# Side-chain replacements in a nanobody against an archaeal ferredoxin

The target is a 4Fe-4S ferredoxin from Candidatus Bathyarchaeota archaeon.

Target sequence: MCPRLLSTAVNSKLLRDKHLLLYSKCIEHEHPEILRRFKEGKTALSVCLTEEHINDIGFKLATILLMAKPKEITILTMDGSPHCIQLHFATRQAKRLTNSKTKINHHVIEKGKVYQIEDTTIRTARHLTEIQQMKDRQQQ

Starting nanobody, numbered sequentially along the chain: QVQLQESGGGLVQAGGSLRLSCAASGSVSSYDLMGWYRQAPGKQREFVAISGRYGTLYAGSVKGRFTISRDNAKNTVYLQMNSLEPEDTAVYYCNVIKGFDEYWGQGTQVTVSA

Backbone model:
């Protein structure tokens, strides 16, 4: 069982200059084999988005980005979950607000397969009009 | 909908102190982040301090000199600025973050003379 993001000390040697994995907690039960592979070489921290307030998560992420300055953060969630997608948004917001240079990688699990998602796709996911316009152009 | 009004800026000699206030109109909860940013002429807006539910965060350049505090009863966040340096000269902006919505004030000028 990996420690929770909100319960982890920011100045911990476990975070400084490391590659972090932030993942939605449901993956522990839904896809333990995928989680095991993603943990390799990373400091893994779980996030329970149904119990934890997104601004507490965002504040913690901003603190980690400024104080621990990890080399890289990998985000792993379940695609299609309205709670999970918030972790992608919060990490992106925290990076922007802190002017952090930490590299962020986004991954989602859909039907047992892992997909890497570009940062611009995360941005677009909040803009339904852009998505609708893309769909309209494809059907022409 | 949150509207923000900063006050307390002004001209001060190096080594002096100022206290900035930012009053929020509308609903602000303990879950919301309240903070301060600043922008000097020709520079990018930079983080100064933020108050969250479980603590505060400061930029390295102001830690030990500046203190953020909030009064939830008045929906107001404060920035106590001590040991001011000419490099602290900037327009200071208050913000509130509710979920992913970001609200910003109009800014208050702080000028620190040598």
């Amino acid at each position: 069982m990996c420690p929770r993001l909100l319960s982890t000390a920011v100045n911990s040697k476990l975070l400084r200059d490391k590659h972090l994995l932030l993942y939605s907690k449901c993956i522990e039960h839904e896809h333990p084999e995928i989680l095991r592979r993603f943990k390799e070489g990373k400091t893994a921290l779980s996030v329970c988005l149904t119990e934890e307030h997104i601004n507490d998560i965002g504040f913690k992420l901003a603190t980690i980005l400024l104080m621990a300055k990890p080399k890289e953060i990998t985000i792993l969630t379940m695609d299609g979950s309205p709670h999970c997608i918030q972790l992608h948004f919060a990490t992106r917001q925290a990076k922007r607000l802190t002017n952090s240079k930490t590299k962020i990688n986004h991954h989602v699990i859909e039907k047992g397969k892992v997909y890497q998602i570009e940062d611009t796709t995360i941005r677009t996911a909040r803009h339904l009009t852009e998505i609708q316009q893309m769909k309209d152009r494809q059907q022409q | 909908q949150v509207q923000l009004q900063e006050s307390g800026g002004g001209l001060v000699q190096a080594g002096g102190s100022l206290r900035l206030s930012c009053a929020a109109s509308g609903s602000v909860s303990s879950y919301d982040l309240m903070g301060w940013y600043r922008q000097a002429p020709g520079k990018q807006r930079e983080f100064v301090a933020i108050s969250g539910r479980y603590g505060t965060l400061y930029a390295g350049s102001v830690k030990g000199r500046f203190t953020i505090s909030r009064d939830n009863a008045k929906n107001t966040v404060y920035l106590q600025m001590n040991s001011l340096e000419p490099e602290d000269t900037a327009v200071y902006y208050c913000n509130v973050i509710k979920g992913f919505d970001e609200y910003w004030g109009q800014g208050t000028q702080v000028t620190v003379s040598a």

Every structure and outcome here is a model's prediction rather than an experimental measurement.

## 1. Arg53 to Lys and Phe100 to Leu

What happens when the binder's Arg53 in CDR2 becomes Lys and Phe100 in CDR3 becomes Leu? Predicted binding is reduced, so the starting design remains the running best.

Lys53 loses arginine's salt bridge to target Asp56. Leu100 keeps phenylalanine's contacts with target Ile54, Gln86, Phe89 and Ala90, adding backbone hydrogen bonds to Gln93 and Arg126. The lost bridge is a plausible cause, though this trial cannot separate the replacements.

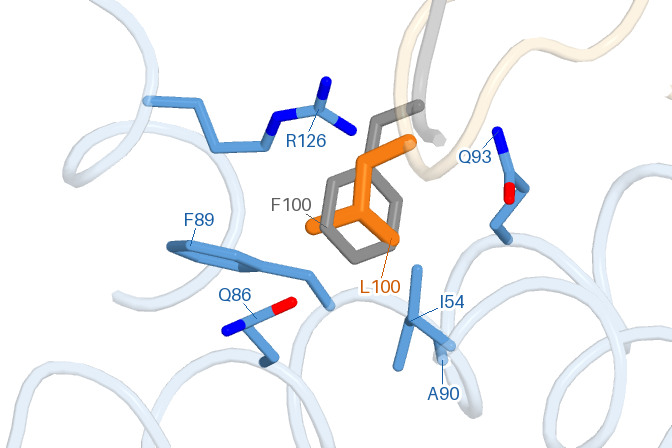
Phe100 to Leu near target Ile54, Gln86, Phe89 and Ala90, with the old side chain gray, the new one orange and target residues blue. In every panel, a dashed line is a polar contact in that particular model; the text counts only contacts that most of the models share.

## 2. Phe100 to Ser and Glu102 to Ser

How does the binder fare with serine at both CDR3 positions? It comes out far behind in the prediction.

The model cannot place this variant reliably. Serine probably lacks both the bulk to cover the patch around target Phe89 and the charge and reach that link Glu102 to target Gln93 and Arg96.

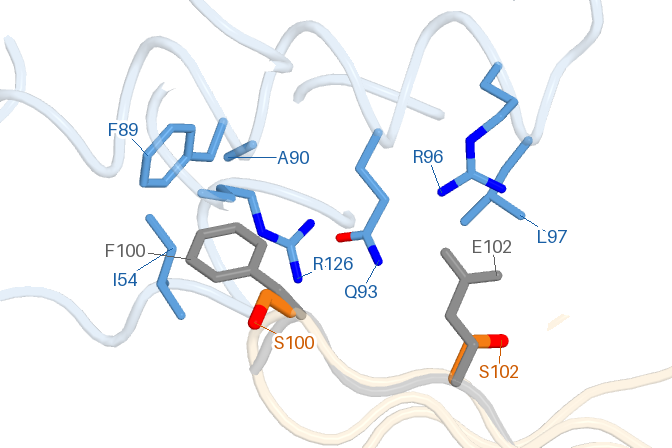
Phe100 to Ser and Glu102 to Ser, overlaid on the earlier pose, near target Phe89, Gln93 and Arg96.

## 3. Tyr31 to Phe

What follows from changing Tyr31 to Phe in CDR1? The variant is a much poorer predicted binder.

Tyr31 rests against target His53, whereas the variant's position is uncertain. Only a hydroxyl is removed, which suggests that the polar tip matters, although no specific hydrogen bond explains why.

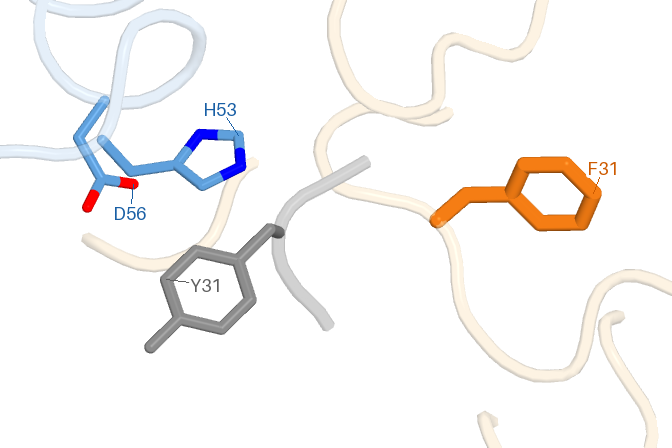
Tyr31 to Phe, overlaid on the earlier pose, beside target His53 and Asp56.

## 4. Tyr54 to Ser

And if Tyr54 in CDR2 becomes Ser? Predicted binding is sharply reduced.

The tyrosine lies against target Asp56, and with serine no dependable arrangement emerges. That contact may not be the explanation, since a small polar residue could also change how the loop sits.

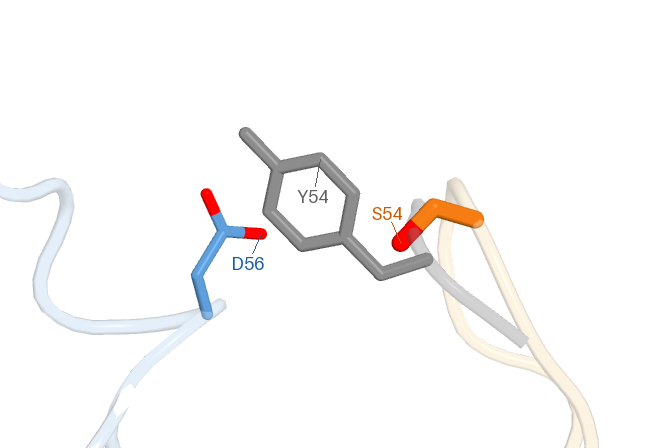
Tyr54 to Ser beside target Asp56.

## 5. Glu102 to Met

Where does Glu102 to Met in CDR3 leave the design? It falls far behind in the prediction.

Glutamate forms a hydrogen bond with target Gln93 and a salt bridge with Arg96. Methionine is similarly long but uncharged and presumably replaces neither, and the modelled complex becomes uncertain.

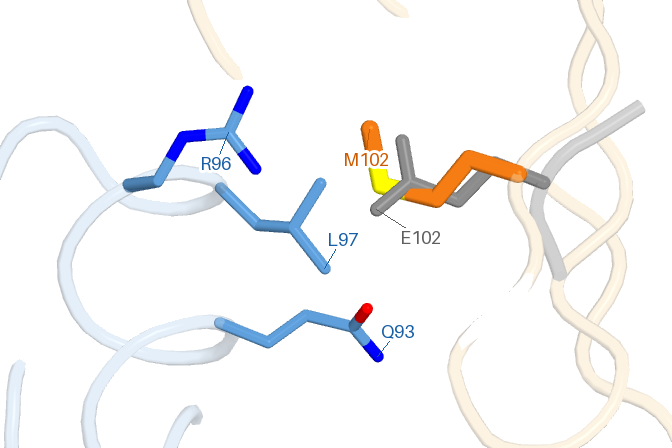
Glu102 to Met near target Gln93, Arg96 and Leu97.

## 6. Glu102 to Phe

What about an aromatic ring there, with Glu102 to Phe? This is also a far poorer predicted binder.

A ring could in principle lie against target Leu97 or Arg96, but no reliable placement results. Hydrophobic bulk appears to be no substitute for glutamate's polar contacts.

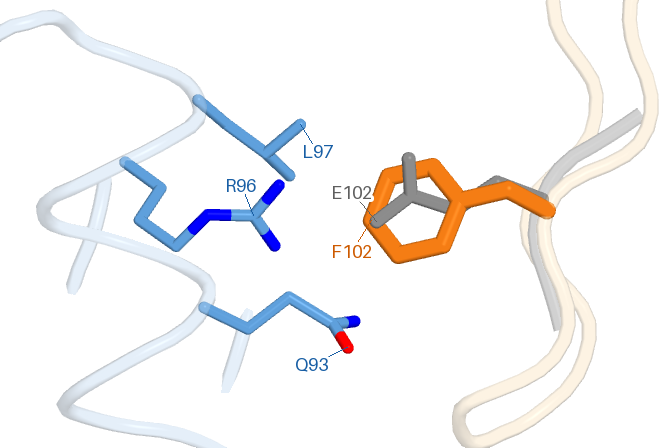
Glu102 to Phe near target Gln93, Arg96 and Leu97.

## 7. Ile50 to Leu and Tyr58 to Ser

What do Ile50 to Leu and Tyr58 to Ser do together in CDR2? Predicted binding is improved, and both enter the running best.

Leu50 meets target Phe59 as isoleucine does. Ser58 grazes target Leu66, whereas Tyr58 has no lasting contact. Leucine's branching may suit the ring better, but the contacts change too little to explain or assign the gain.

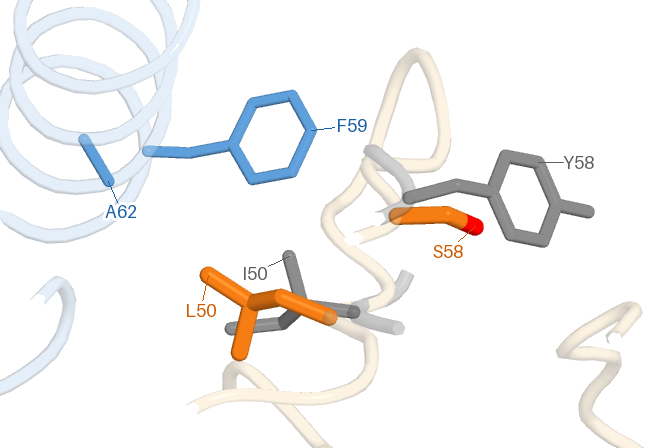
Ile50 to Leu and Tyr58 to Ser with target Phe59 and Ala62.

## 8. Leu33 to Ala

What is the effect of Leu33 to Ala in CDR1? The design comes out far behind the running best in the prediction.

Leu33 sits against target Asn55 and Phe59. Alanine's methyl group probably cannot span that stretch of helix, and the model settles on no clear binding position.

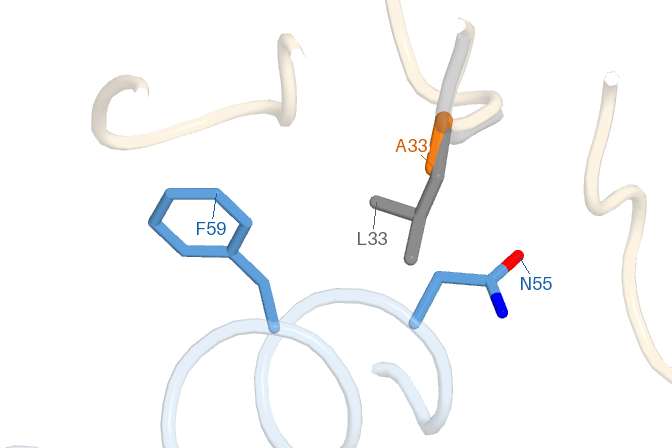
Leu33 to Ala, overlaid on the earlier pose, beside target Asn55 and Phe59.

## 9. Phe100 to Leu

How does Phe100 to Leu in CDR3 fare alone? It gives a better predicted binder and is carried forward.

Leucine keeps the contacts with target Gln86, Phe89 and Ala90 and the backbone hydrogen bond to Gln93, though here it loses Ile54. Binder Glu102 now also nestles against target Gln93, and framework Trp104 against target Leu97, so the smaller side chain may let its neighbours settle closer. This points to Lys53 as the liability in trial 1, although the backgrounds differ.

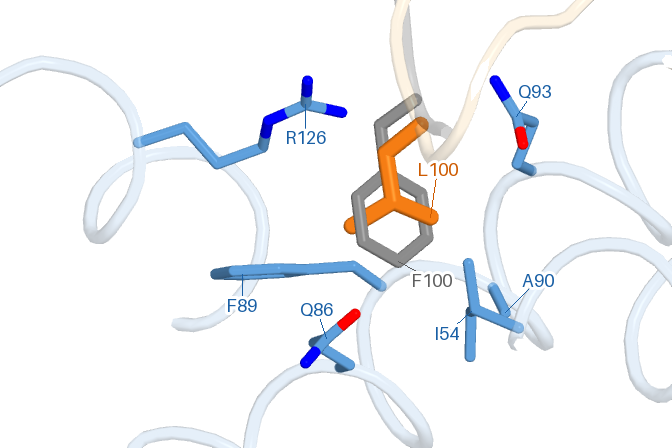
Phe100 to Leu among target Ile54, Gln86, Phe89, Ala90 and Gln93.

## 10. Ile97 to Met and Gly99 to Ala

What if CDR3 takes Ile97 to Met along with Gly99 to Ala? Predicted binding is greatly reduced.

Binder Ile97 only brushes target Asn55, Gln93 and Leu97, while Gly99 makes a backbone hydrogen bond to Asn55. The variant cannot be positioned with confidence. An added methyl might disturb that backbone, but methionine could equally be responsible.

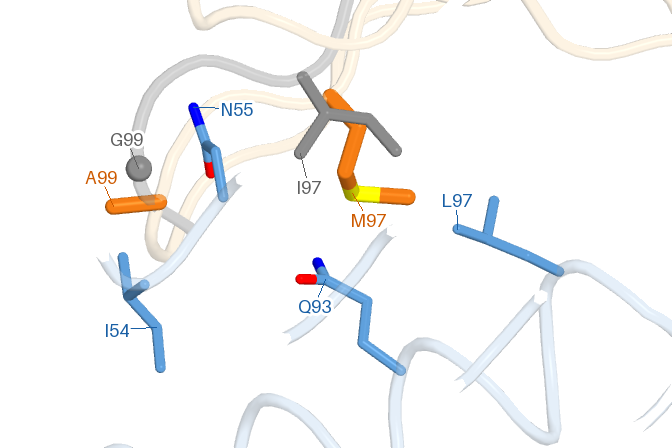
Ile97 to Met and Gly99 to Ala near target Ile54, Asn55, Gln93 and Leu97.

## 11. Ser51 to Tyr and Leu57 to Thr

How does the design respond to Ser51 to Tyr and Leu57 to Thr in CDR2? It becomes a much poorer predicted binder.

Ser51 skims target Phe59, while Leu57 covers a largely hydrophobic helix face of Phe59, Ala62, Thr63, Leu66 and Met67. Shorter, more polar threonine probably covers it poorly, and tyrosine may crowd it. The variant's placement is too uncertain to tell.

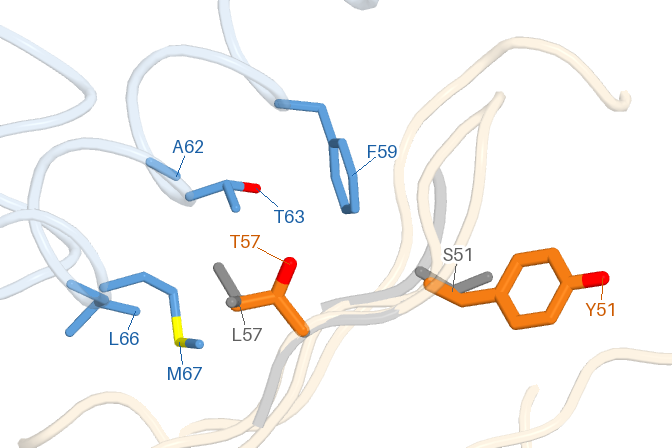
Ser51 to Tyr and Leu57 to Thr, overlaid on the earlier pose, against target Phe59, Ala62, Thr63, Leu66 and Met67.

## 12. Tyr54 to Leu and Gly55 to Ala

What comes of pairing Tyr54 to Leu with Gly55 to Ala in CDR2? The pair comes out ahead in the prediction and joins the running best.

Leu54 gives up the contact with target Asp56, but Ala55 presses against Phe59, which glycine scarcely reaches. Framework Gln44 also gains contact with target Asn99. Better burial of Phe59 is a plausible reason, though neither replacement is tested alone. Tyrosine's contact is dispensable here, so trial 4 may reflect serine's effect on the loop.

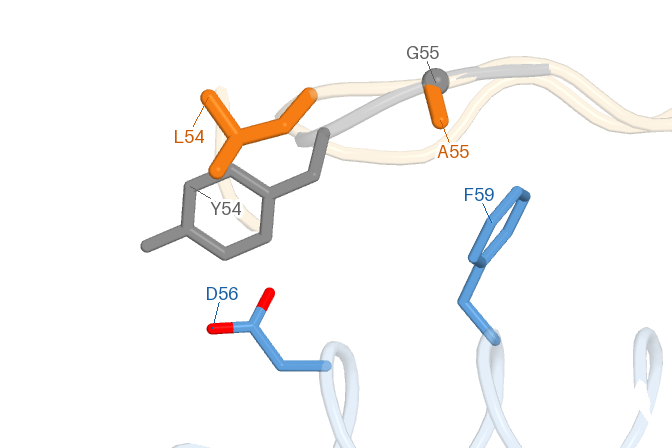
Tyr54 to Leu and Gly55 to Ala beside target Asp56 and Phe59.

## 13. Glu102 to Asp

What does Glu102 to Asp, a shorter side chain of the same charge, do in CDR3? Predicted binding is strongly reduced.

Aspartate keeps the hydrogen bond to target Gln93 and the salt bridge to Arg96, but loses the snug fit against Gln93. Elsewhere, CDR3 gains contacts with target Leu97 and Arg126, while binder Gln44 leaves target Asn99. The shorter reach may shift the binder, though these mixed changes do not explain so large a drop.

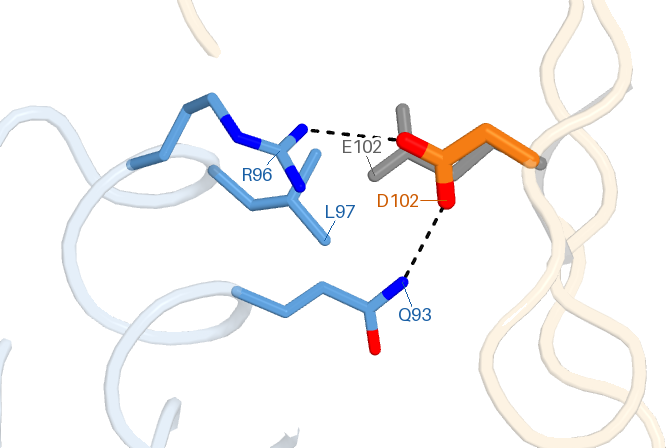
Glu102 to Asp near target Gln93, Arg96 and Leu97.

## 14. Leu50 to Tyr and Asp101 to Trp

Where do Leu50 to Tyr in CDR2 and Asp101 to Trp in CDR3 lead? The variant comes out behind in the prediction.

Tyr50 still meets target Phe59, while Trp101 loses aspartate's faint contact with target Arg126. Binder Tyr37 and Leu100 gain hydrogen bonds, but Leu100 parts from target Gln86 and Gln44 from target Asn99. The larger rings may tilt the interface, with neither clearly responsible.

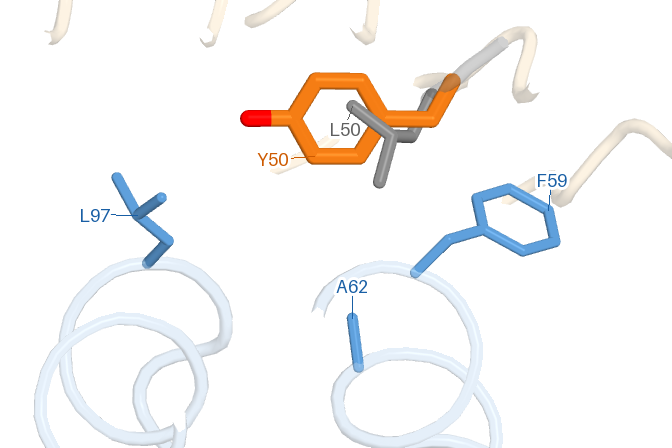
Leu50 to Tyr near target Phe59, Ala62 and Leu97.

## 15. Leu33 to Met and Leu100 to Pro

What results from Leu33 to Met in CDR1 with Leu100 to Pro in CDR3? The design is a far poorer predicted binder.

Leu33 touches target Asn55 and Phe59, and Leu100 fills the patch around Phe89, but the variant has no well-defined placement. Proline restricts the backbone and lacks an amide hydrogen, so it may disrupt the hydrogen bond to target Gln93. Methionine may contribute too.

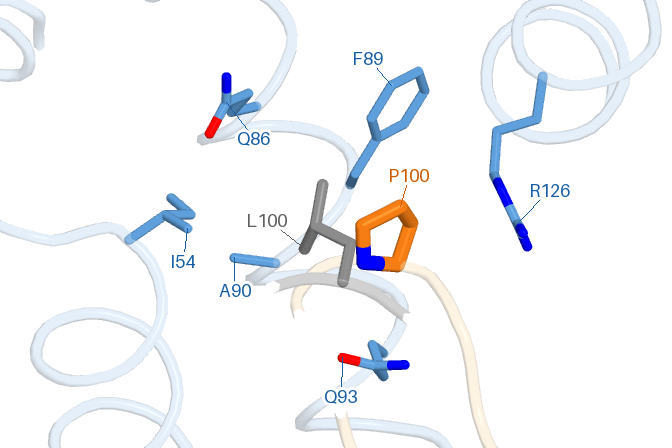
Leu100 to Pro among target Ile54, Gln86, Phe89, Ala90 and Gln93.

## What this target wants from a binder

The overall best is the design from trial 12, a far better predicted binder than the start, with a confidently modelled interface. It carries Ile50 to Leu, Tyr54 to Leu, Gly55 to Ala, Tyr58 to Ser and Phe100 to Leu.

Final sequence: QVQLQESGGGLVQAGGSLRLSCAASGSVSSYDLMGWYRQAPGKQREFVALSGRLATLSAGSVKGRFTISRDNAKNTVYLQMNSLEPEDTAVYYCNVIKGLDEYWGQGTQVTVSA

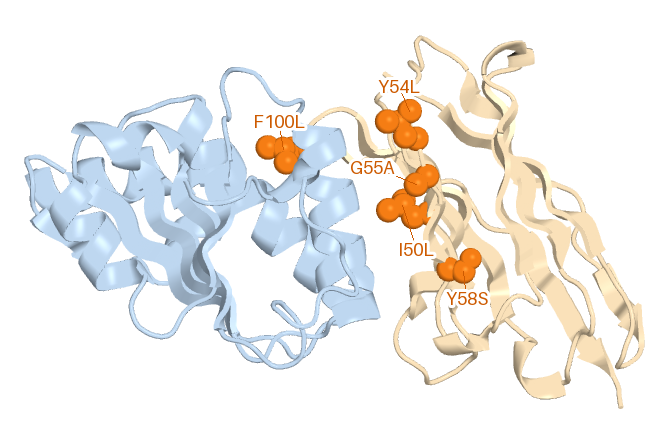
The final complex, with the target pale blue, the binder pale orange and side chains that differ from the start as orange spheres.

The predictions favor aliphatic side chains around target Phe59, supplied by binder Leu33, Leu50, Ala55 and Leu57. At the patch around target Phe89, they prefer leucine to phenylalanine at binder position 100. Framework aromatics extend this cover, with Phe47 on target Leu66 and Tyr37 and Trp104 on target Leu97.

Among the polar contacts, they favor keeping binder Tyr31 beside target His53, Arg53 paired with target Asp56, and Gly99 bonded to target Asn55. Binder Glu102, facing target Gln93 and Arg96, appears to need both its charge and its length.

They weigh against alanine at binder position 33, phenylalanine at 31, serine at 54 and every replacement tried at 102. Serine or proline at 100 and threonine at 57 also look unfavorable, although each is seen only alongside another replacement.